# An antibody Fv against a Bradyrhizobium antidote protein

The site on this addiction module antidote protein, from an unclassified Bradyrhizobium, posed a problem of mixed chemistry. Its helices and loops placed acidic side chains right beside hydrophobic ones, with a few arginines nearby, so a binder had to cover greasy surface without stranding a charge. All structures and binding outcomes here were predicted from models of the complex, and none was measured.

Target sequence: MSDRKADAKLFRDNPEAIAAYLSDAFEENDIDVILMAMNRVMRAQNVQALARESGLRRDKLYVTFSGETEPFLYRVMALLNALGVGLTVKARPPRPIPPRPKLGRPRKRSAGAPVD

Starting Fv: VH: QVQLVESGGGVVRPGRSLRLSCAASGFTIRSYNFNWVRQAPGKGLEWVAYIITKVDLIYYRDSVKGRFTISRDDSKNTLYLQMNSLRTEDTAVYYCARAKKYRYYGDGPEVSEEVWGLGTTVTVSS VL: DIVMTQSPLSLSVTPGEPASISCRSSQSLVRFNRPSKLDWYLQKPGHSPQLLIYLVSKRASGVPDRFSGSGSGTEYTLKISRVEAEDVGVYYCMQSRTGPTTFGQGTKLEIK

Predicted starting complex, target first:
């Protein structure tokens, strides 16, 4: 069984599954994960039909969601609309305070130490 | 305290199977991604497998594809590595590691801390 | 697969002196508008690996500023400005730009 056949069973023409899956991907807050998830869902569709519905050429869909570049937001919105899903936002926890670096005490080097 | 503990290692003959466990405490495995990394005696680190838990994307090194399978039990907060058709070259200490997770801010990306277990030893010998 | 080649494979350093370890990838690790996924790890004797540097040059939590990373394309460097006794162990570079993730062979650092 190929991954494409399994993915088609999960996602083709299934906006509820697509929405759940992509929502989890966006919650990762990692552009690489988001693009990988969008690419997986896109490739599970009839890509020619998706191109027609999104207004993006087929070759543009493959390049835009390849993970090699960051897509323009309007292309993301066009793809999502053609998949039958949309964007929404929700509150996130506050940004954690970065930990302070734990520095060892400064050390004098044996050679080249200044003479006072 | 955040911790990973591997278990299930042992000595087996070639062709046999072992199932490694990676039990997490202090955090929920569903919220993070994980690597399996191995180290043969006296050798360097070798990546084995990776799971992005939330989106169910799993990757394996070619030499273990079809023989090794990651799974998880969220109710037990535990990852597993099922190792079938073991070979002598699979002999190693196997580490389970909670992977970095990137979060992007205007001043650049930040990462969550990695967590590594102490490893479990797998020996495959005739 | 991207092959990661470290140099030197072994390094003996007097305490307080600098050390430099290089890592070469068989393919470019450059990413459009994002830092390369090139990390450095230290494995102290008898311990699990620990992350030192991620995304080429970012120090992990608790890592002293005497450790620094740099590089681009296919060539990357870890520098220790003043080696201390606690820095003993094996250093690995790792790329996760392209699957599968691959490590360099390791560089053993010892105190002279």
């Amino acid at each position: 069984m190929s991954d494409r056949k399994a993915d088609a069973k999960l996602f083709r023409d299934n906006p509820e599954a697509i929405a759940a899956y992509l929502s989890d991907a966006f919650e990762e807050n990692d552009i690489d994960v988001i693009l990988m998830a969008m690419n997986r869902v896109m490739r599970a569709q009839n890509v020619q039909a998706l191109a027609r519905e999104s207004g993006l050429r087929r070759d543009k869909l493959y390049v835009t969601f390849s993970g090699e570049t960051e897509p323009f937001l309007y292309r993301v919105m066009a793809l999502l609309n053609a998949l039958g899903v949309g964007l929404t936002v929700k509150a996130r926890p506050p940004r954690p305070i970065p930990p302070r670096p734990k520095l060892g005490r400064p050390r004098k080097r044996s050679a080249g130490a200044p003479v006072d | 305290q955040v911790q990973l503990v591997e278990s299930g290692g042992g000595v087996v003959r070639p062709g046999r199977s072992l199932r490694l466990s990676c039990a997490a405490s202090g955090f929920t495995i569903r919220s993070y991604n994980f690597n399996w990394v191995r180290q043969a005696p006296g050798k360097g680190l070798e990546w084995v497998a990776y799971i992005i838990t939330k989106v169910d994307l799993i990757y394996y090194r070619d030499s273990v594809k079809g023989r090794f399978t990651i799974s998880r039990d969220d109710s037990k907060n535990t990852l597993y590595l099922q190792m079938n058709s073991l070979r002598t070259e699979d002999t190693a200490v196997y580490y389970c590691a909670r992977a970095k997770k990137y979060r992007y801010y205007g001043d650049g990306p930040e990462v969550s801390e990695e967590v590594w277990g102490l490893g479990t030893t797998v020996t495959v010998s005739s | 697969d991207i092959v990661m080649t470290q140099s030197p494979l072994s390094l003996s350093v007097t305490p307080g002196e600098p050390a430099s370890i290089s890592c070469r990838s068989s393919q470019s690790l450059v990413r459009f508008n994002r830092p390369s996924k090139l990390d450095w790890y230290l494995q102290k004797p008898g311990h699990s690996p620990q992350l030192l540097i991620y995304l080429v040059s970012k120090r992990a939590s608790g890592v002293p500023d005497r450790f620094s990373g740099s590089g681009s394309g296919t060539e990357y460097t870890l520098k220790i400005s003043r080696v201390e006794a606690e820095d003993v162990g094996v250093y690995y570079c790792m790329q996760s730009r392209t699957g599968p993730t691959t490590f360099g062979q390791g560089t053993k650092l010892e105190i002279k």

Binder residues carry H: or L: for the heavy or light chain, and target residues have no prefix. Numbering runs sequentially along each chain.

## CDR-H2 and the CDR-L2 edge

With L to I at position H:57, the binder was predicted to hold the target about as strongly as the starting design, which remained the current lead. This CDR-H2 leucine lay against M36 and R40 on a target helix. Isoleucine kept only M36 in a shifted pose, suggesting that the R40 contact was dispensable.

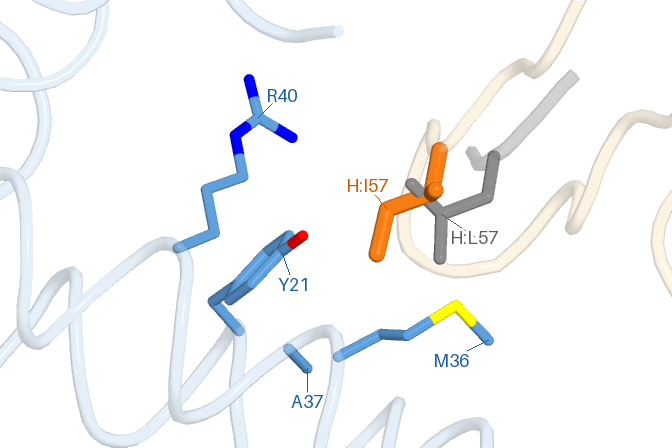
L to I at H:57 beside Y21, M36, A37 and R40, with the old side chain gray, the new one orange and target residues blue. Each close-up shows one of several predicted models, with close polar atoms joined by dashes; a bond that most other predictions lack is treated as absent in the text.

Under S to Q at position L:61, the modelled interface became neither stronger nor weaker. The serine, in CDR-L2, had no stable partner, whereas glutamine reached P99. The pose moved, bringing H:Y104 onto N29 and taking H:K54 off E28, for no net benefit.

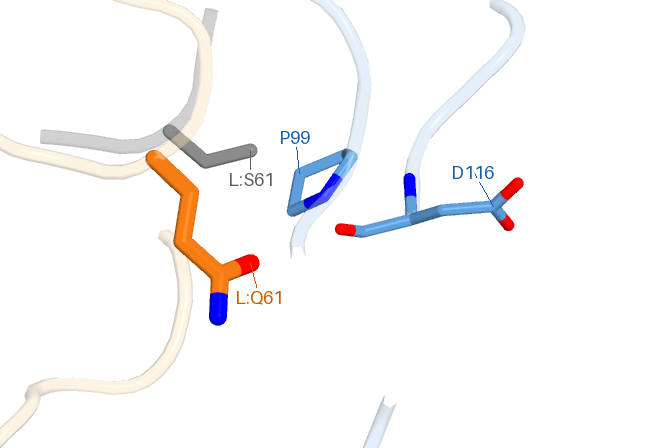
S to Q at L:61 near P99 and D116, with the old binder laid onto the new pose.

After L to D at position H:57, the predicted affinity was lower. This mutant gave no reliable pose, so its contacts could not be read. A carboxylate may have been costly to desolvate beside M36, even with R40 nearby.

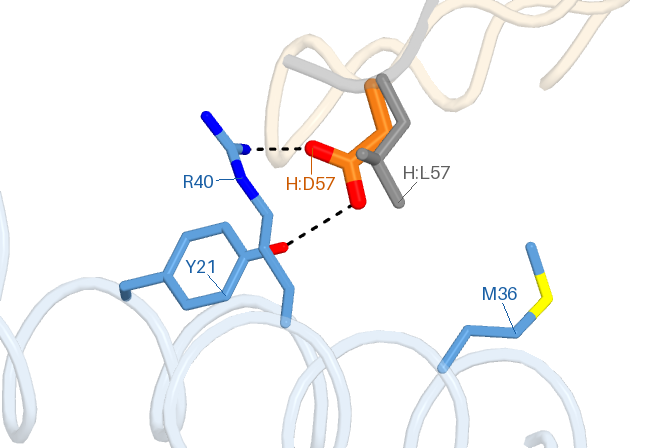
L to D at H:57, with Y21, M36 and R40.

The mutant with S to T at position L:61 roughly kept the computed strength of the current lead. Neither small hydroxyl side chain engaged the target consistently, and a new contact between H:K54 and D24 made no evident difference.

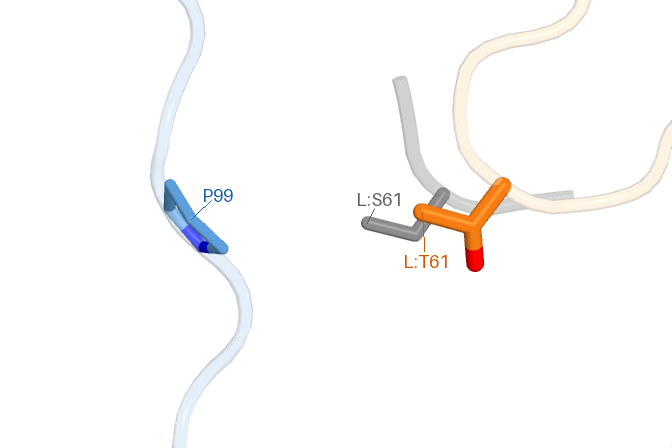
S to T at L:61, with P99.

## CDR-H3 and the light-chain loops

Relative to the current lead, Y to P at position H:104 was expected to bind about the same. The tyrosine only grazed N29, D30 and I31, and proline grazed N29 alone. The shifted pose lost the H:E110 salt bridge to R95, the L:R34 bridge to D32 and the H:K54 contact with E28. The contacts did not explain why this cost so little.

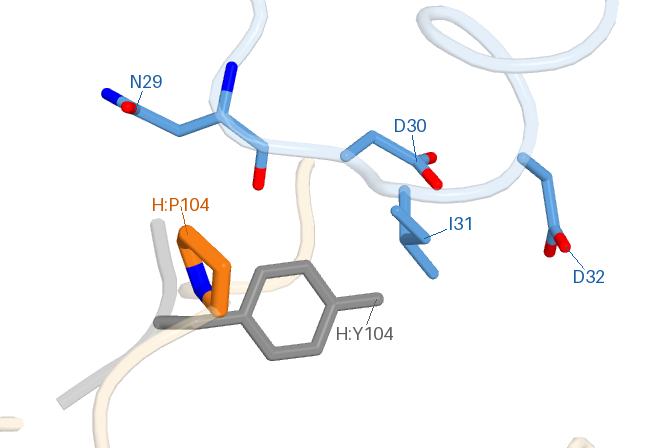
Y to P at H:104, with N29, D30, I31 and D32.

When the binder was edited by S to L at position L:61, it was predicted to bind about as strongly. Leucine found no lasting partner either. As the pose moved, L:R34 traded its hydrogen bond to the G67 backbone for a salt bridge with E70.

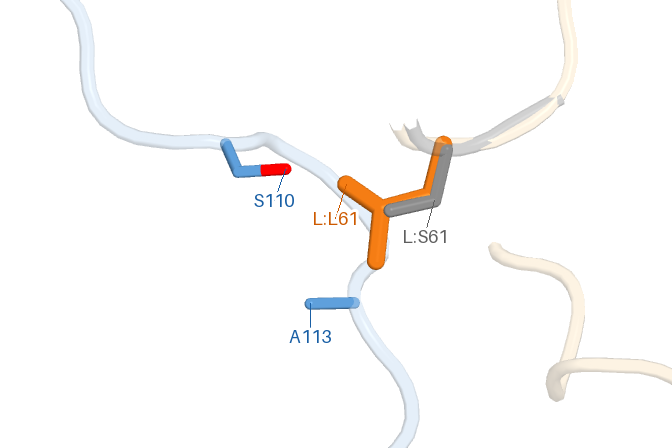
S to L at L:61 near S110 and A113, with the old binder laid onto the new pose.

Under R to H at position L:31, the computed strength of the interface hardly changed. This CDR-L1 arginine had paired with D32, while histidine hydrogen-bonded to the G67 backbone, a contact that L:R34 lost. In the shifted pose H:K101 paired with E28 and L:F32 met E70, which may have offset the missing salt bridge.

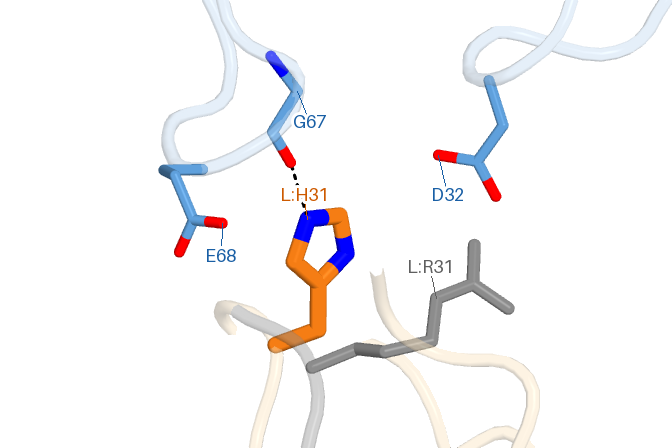
R to H at L:31, with D32, G67 and E68.

After Y to F at position H:102, the predicted affinity fell. The tyrosine only brushed E28, N29 and D30, and the mutant could not be placed with confidence. The hydroxyl might have suited that polar stretch, but such faint contacts did not establish a cause.

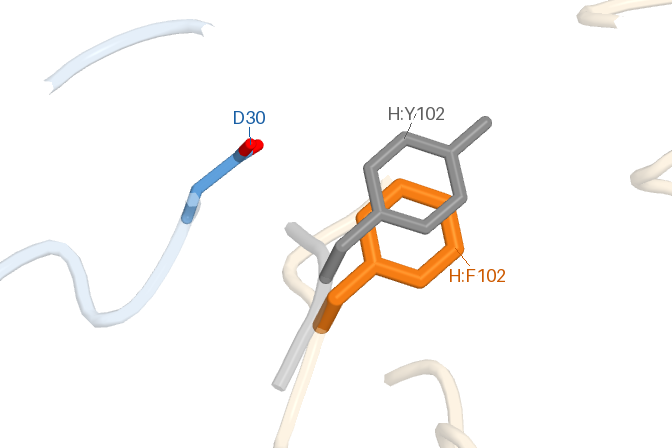
Y to F at H:102 near D30, with the mutant laid onto the earlier design's pose.

## The helical face and the acidic loop

The mutant with V to L at position H:55 gained predicted strength and became the current lead. Both side chains rested on Y21, D24 and A25. The backbone kept its hydrogen bond to Y21, while the one to R40 dropped out here but reappeared in later models. The longer leucine probably filled this helical surface better. Elsewhere, H:K101 paired with E28 and L:R34 with E70, as H:K54 left E28.

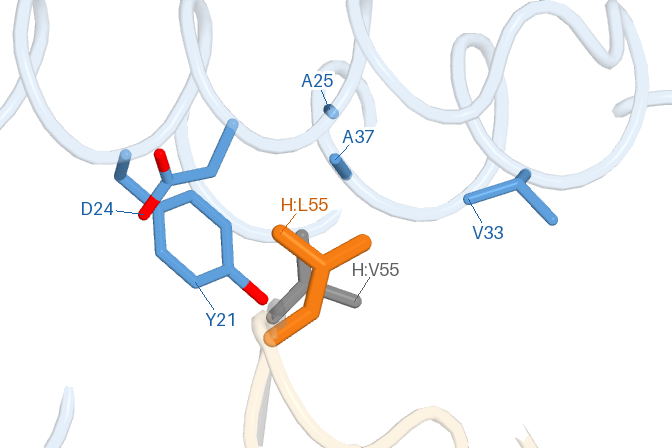
V to L at H:55, with Y21, D24, A25, V33 and A37.

Relative to this new lead, L to A at position H:57 was expected to bind about the same. Alanine gave up M36 and R40, and the pose moved, costing the H:L55 bond to Y21 and the H:Y59 contact with M36 while bringing L:P64 onto L103 of the target. Since truncation was tolerated, the earlier aspartate penalty more likely came from charge than from lost packing.

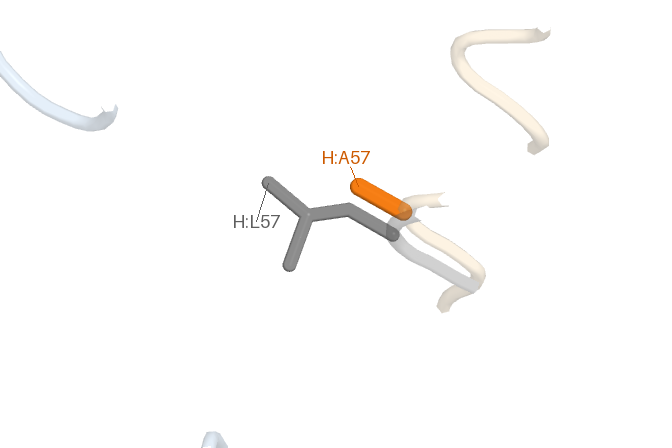
L to A at H:57, with the old binder laid onto the new pose and no target residue close enough to draw.

When the binder was edited by R to K at position L:31, it was predicted to bind more strongly, and the edit was carried forward. In the current lead, arginine had both paired with D32 and bonded to the G67 backbone. Lysine kept both interactions and also lay against E68. Its slimmer tip perhaps fitted this acidic corner better, while retaining the charge that histidine largely lacked.

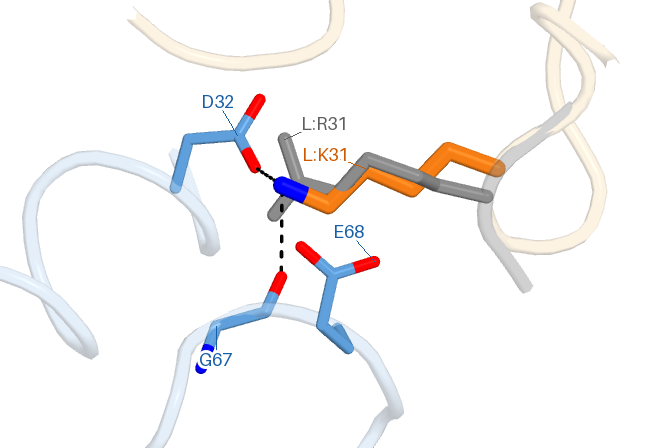
R to K at L:31, with D32, G67 and E68.

Under D to N at position H:56, the modelled interface became neither stronger nor weaker. Both residues bonded to R40 through their backbone, which probably made the side-chain charge unimportant. H:K54 also picked up a salt bridge with E27, but the current lead stood.

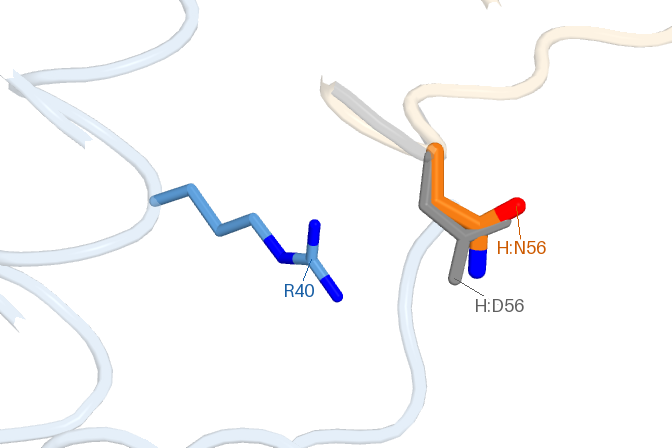
D to N at H:56, with R40.

After F to H at position L:32, the computed affinity was lower. Phenylalanine had spread across I31, E68, T69 and E70, whereas the smaller, more polar histidine reached only T69. In the altered pose, L:K31 lost G67 and H:L57 lost M36. New L:R34 contacts with I31 and the backbones of G67 and E68 apparently could not compensate.

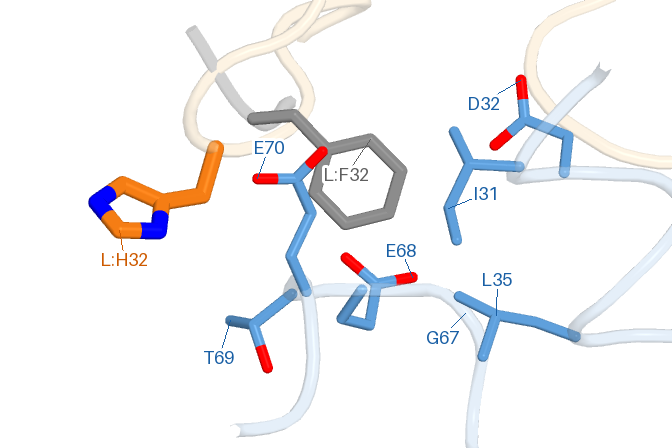
F to H at L:32, with I31, D32, L35 and the loop from G67 to E70.

The mutant with L to D at position H:55 lost a great deal of predicted strength against the current lead. Aspartate still touched Y21, but gave up D24, A25 and both backbone hydrogen bonds. The likely trouble was a carboxylate placed on nonpolar surface next to the acidic D24. The binder shifted and H:L57 left M36, although H:K54 now paired with D24 and H:K101 leaned on E28.

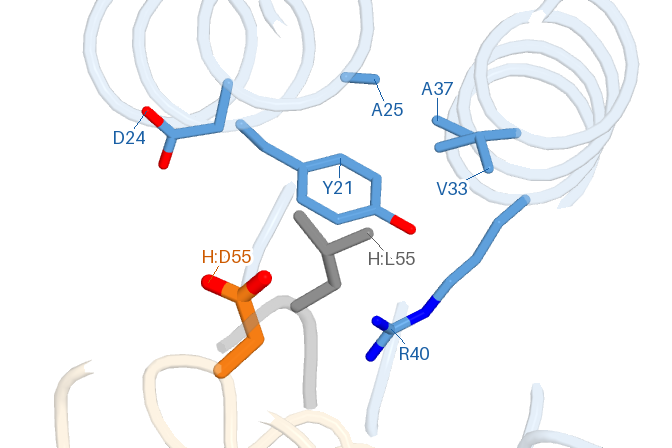
L to D at H:55, with Y21, D24, A25, V33, A37 and R40.

## The heavy chain around D24, E28 and M36

Relative to the current lead, K to E at position H:54 was expected to bind worse. Lysine had rested against D24, and glutamate put a second negative charge beside it, making repulsion the natural reading. H:Y104 also lost its contact with D30.

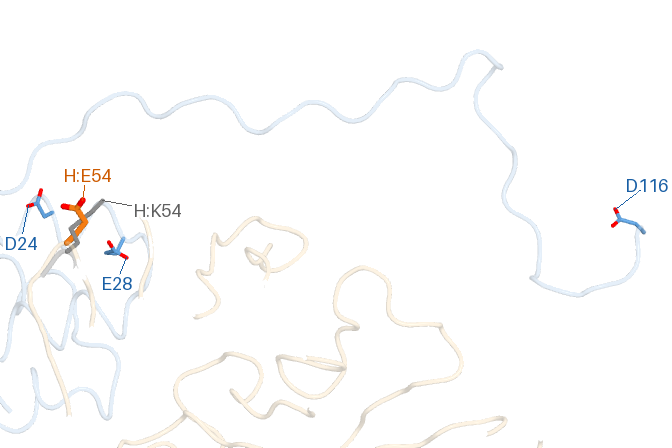
K to E at H:54, with D24, E28 and D116.

With N to Y at position H:33, the binder was predicted to bind far more strongly, and this mutant became the current lead. The asparagine, in CDR-H1, had made no persistent contact. Tyrosine hydrogen-bonded to E28 and lay against both E28 and V33. Its length apparently closed a gap, offering a ring to the nonpolar atoms and a hydroxyl to the acid.

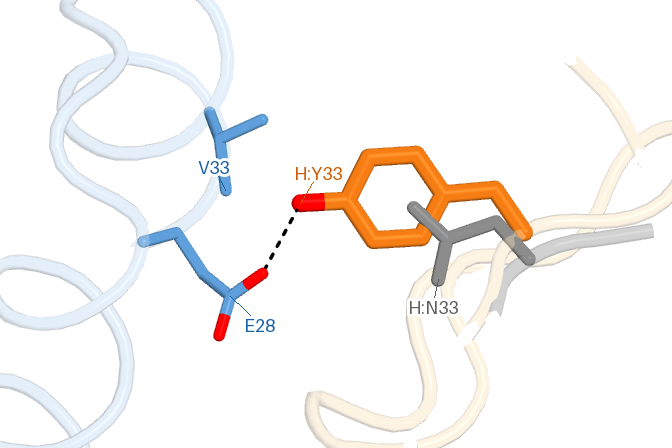
N to Y at H:33, with E28 and V33.

Under Y to L at position H:59, the modelled interface stayed about as strong, and the edit was not kept. Tyrosine had touched M36, while leucine touched M1 instead, and H:Y105 gained a contact with N29. One methionine contact seemed to be worth about as much as the other.

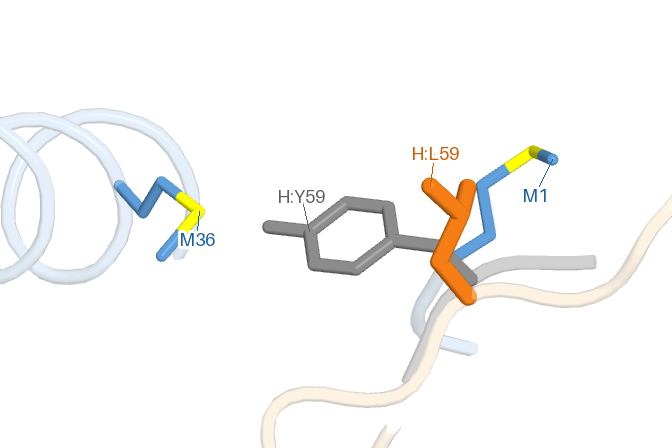
Y to L at H:59, with M1 and M36.

## The whole interface

The best design combined V to L at position H:55, R to K at position L:31 and N to Y at position H:33. It was predicted to bind far better than the start, with a confidently modelled interface.

Final Fv: VH: QVQLVESGGGVVRPGRSLRLSCAASGFTIRSYYFNWVRQAPGKGLEWVAYIITKLDLIYYRDSVKGRFTISRDDSKNTLYLQMNSLRTEDTAVYYCARAKKYRYYGDGPEVSEEVWGLGTTVTVSS VL: DIVMTQSPLSLSVTPGEPASISCRSSQSLVKFNRPSKLDWYLQKPGHSPQLLIYLVSKRASGVPDRFSGSGSGTEYTLKISRVEAEDVGVYYCMQSRTGPTTFGQGTKLEIK

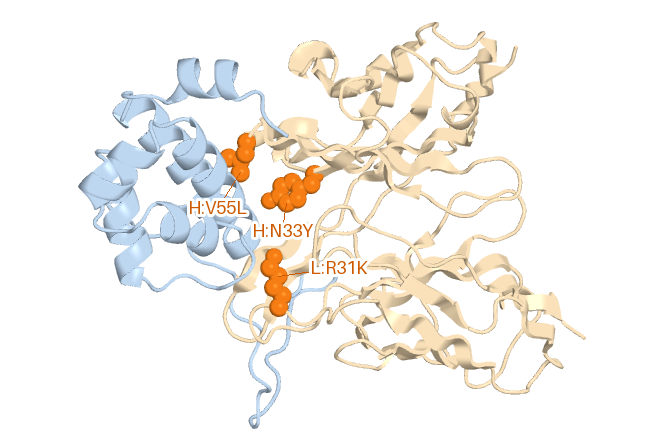
The final complex, with the target pale blue, the binder pale orange and the side chains that differ from the start as orange spheres.

On the target's helices, the predictions favored a tyrosine at H:33 spanning E28 and V33, a leucine at H:55 over Y21, D24 and A25, and a lysine at H:54 beside D24, E27 and E28. On the light-chain side, they favored a lysine at L:31 between D32 and G67, and a phenylalanine at L:32 covering I31 and the adjoining loop. Salt bridges from H:K101 to E28, H:E110 to R95, L:K37 to D32 and L:R97 to E68 surrounded these contacts, though those positions were never edited.

Positions L:61, H:56, H:59 and H:104 tolerated what was tried, and H:57 accepted other nonpolar side chains. The predictions argued against acids at H:54, H:55 or H:57, against histidine at L:32 and, for less clear reasons, against removing the hydroxyl of H:Y102.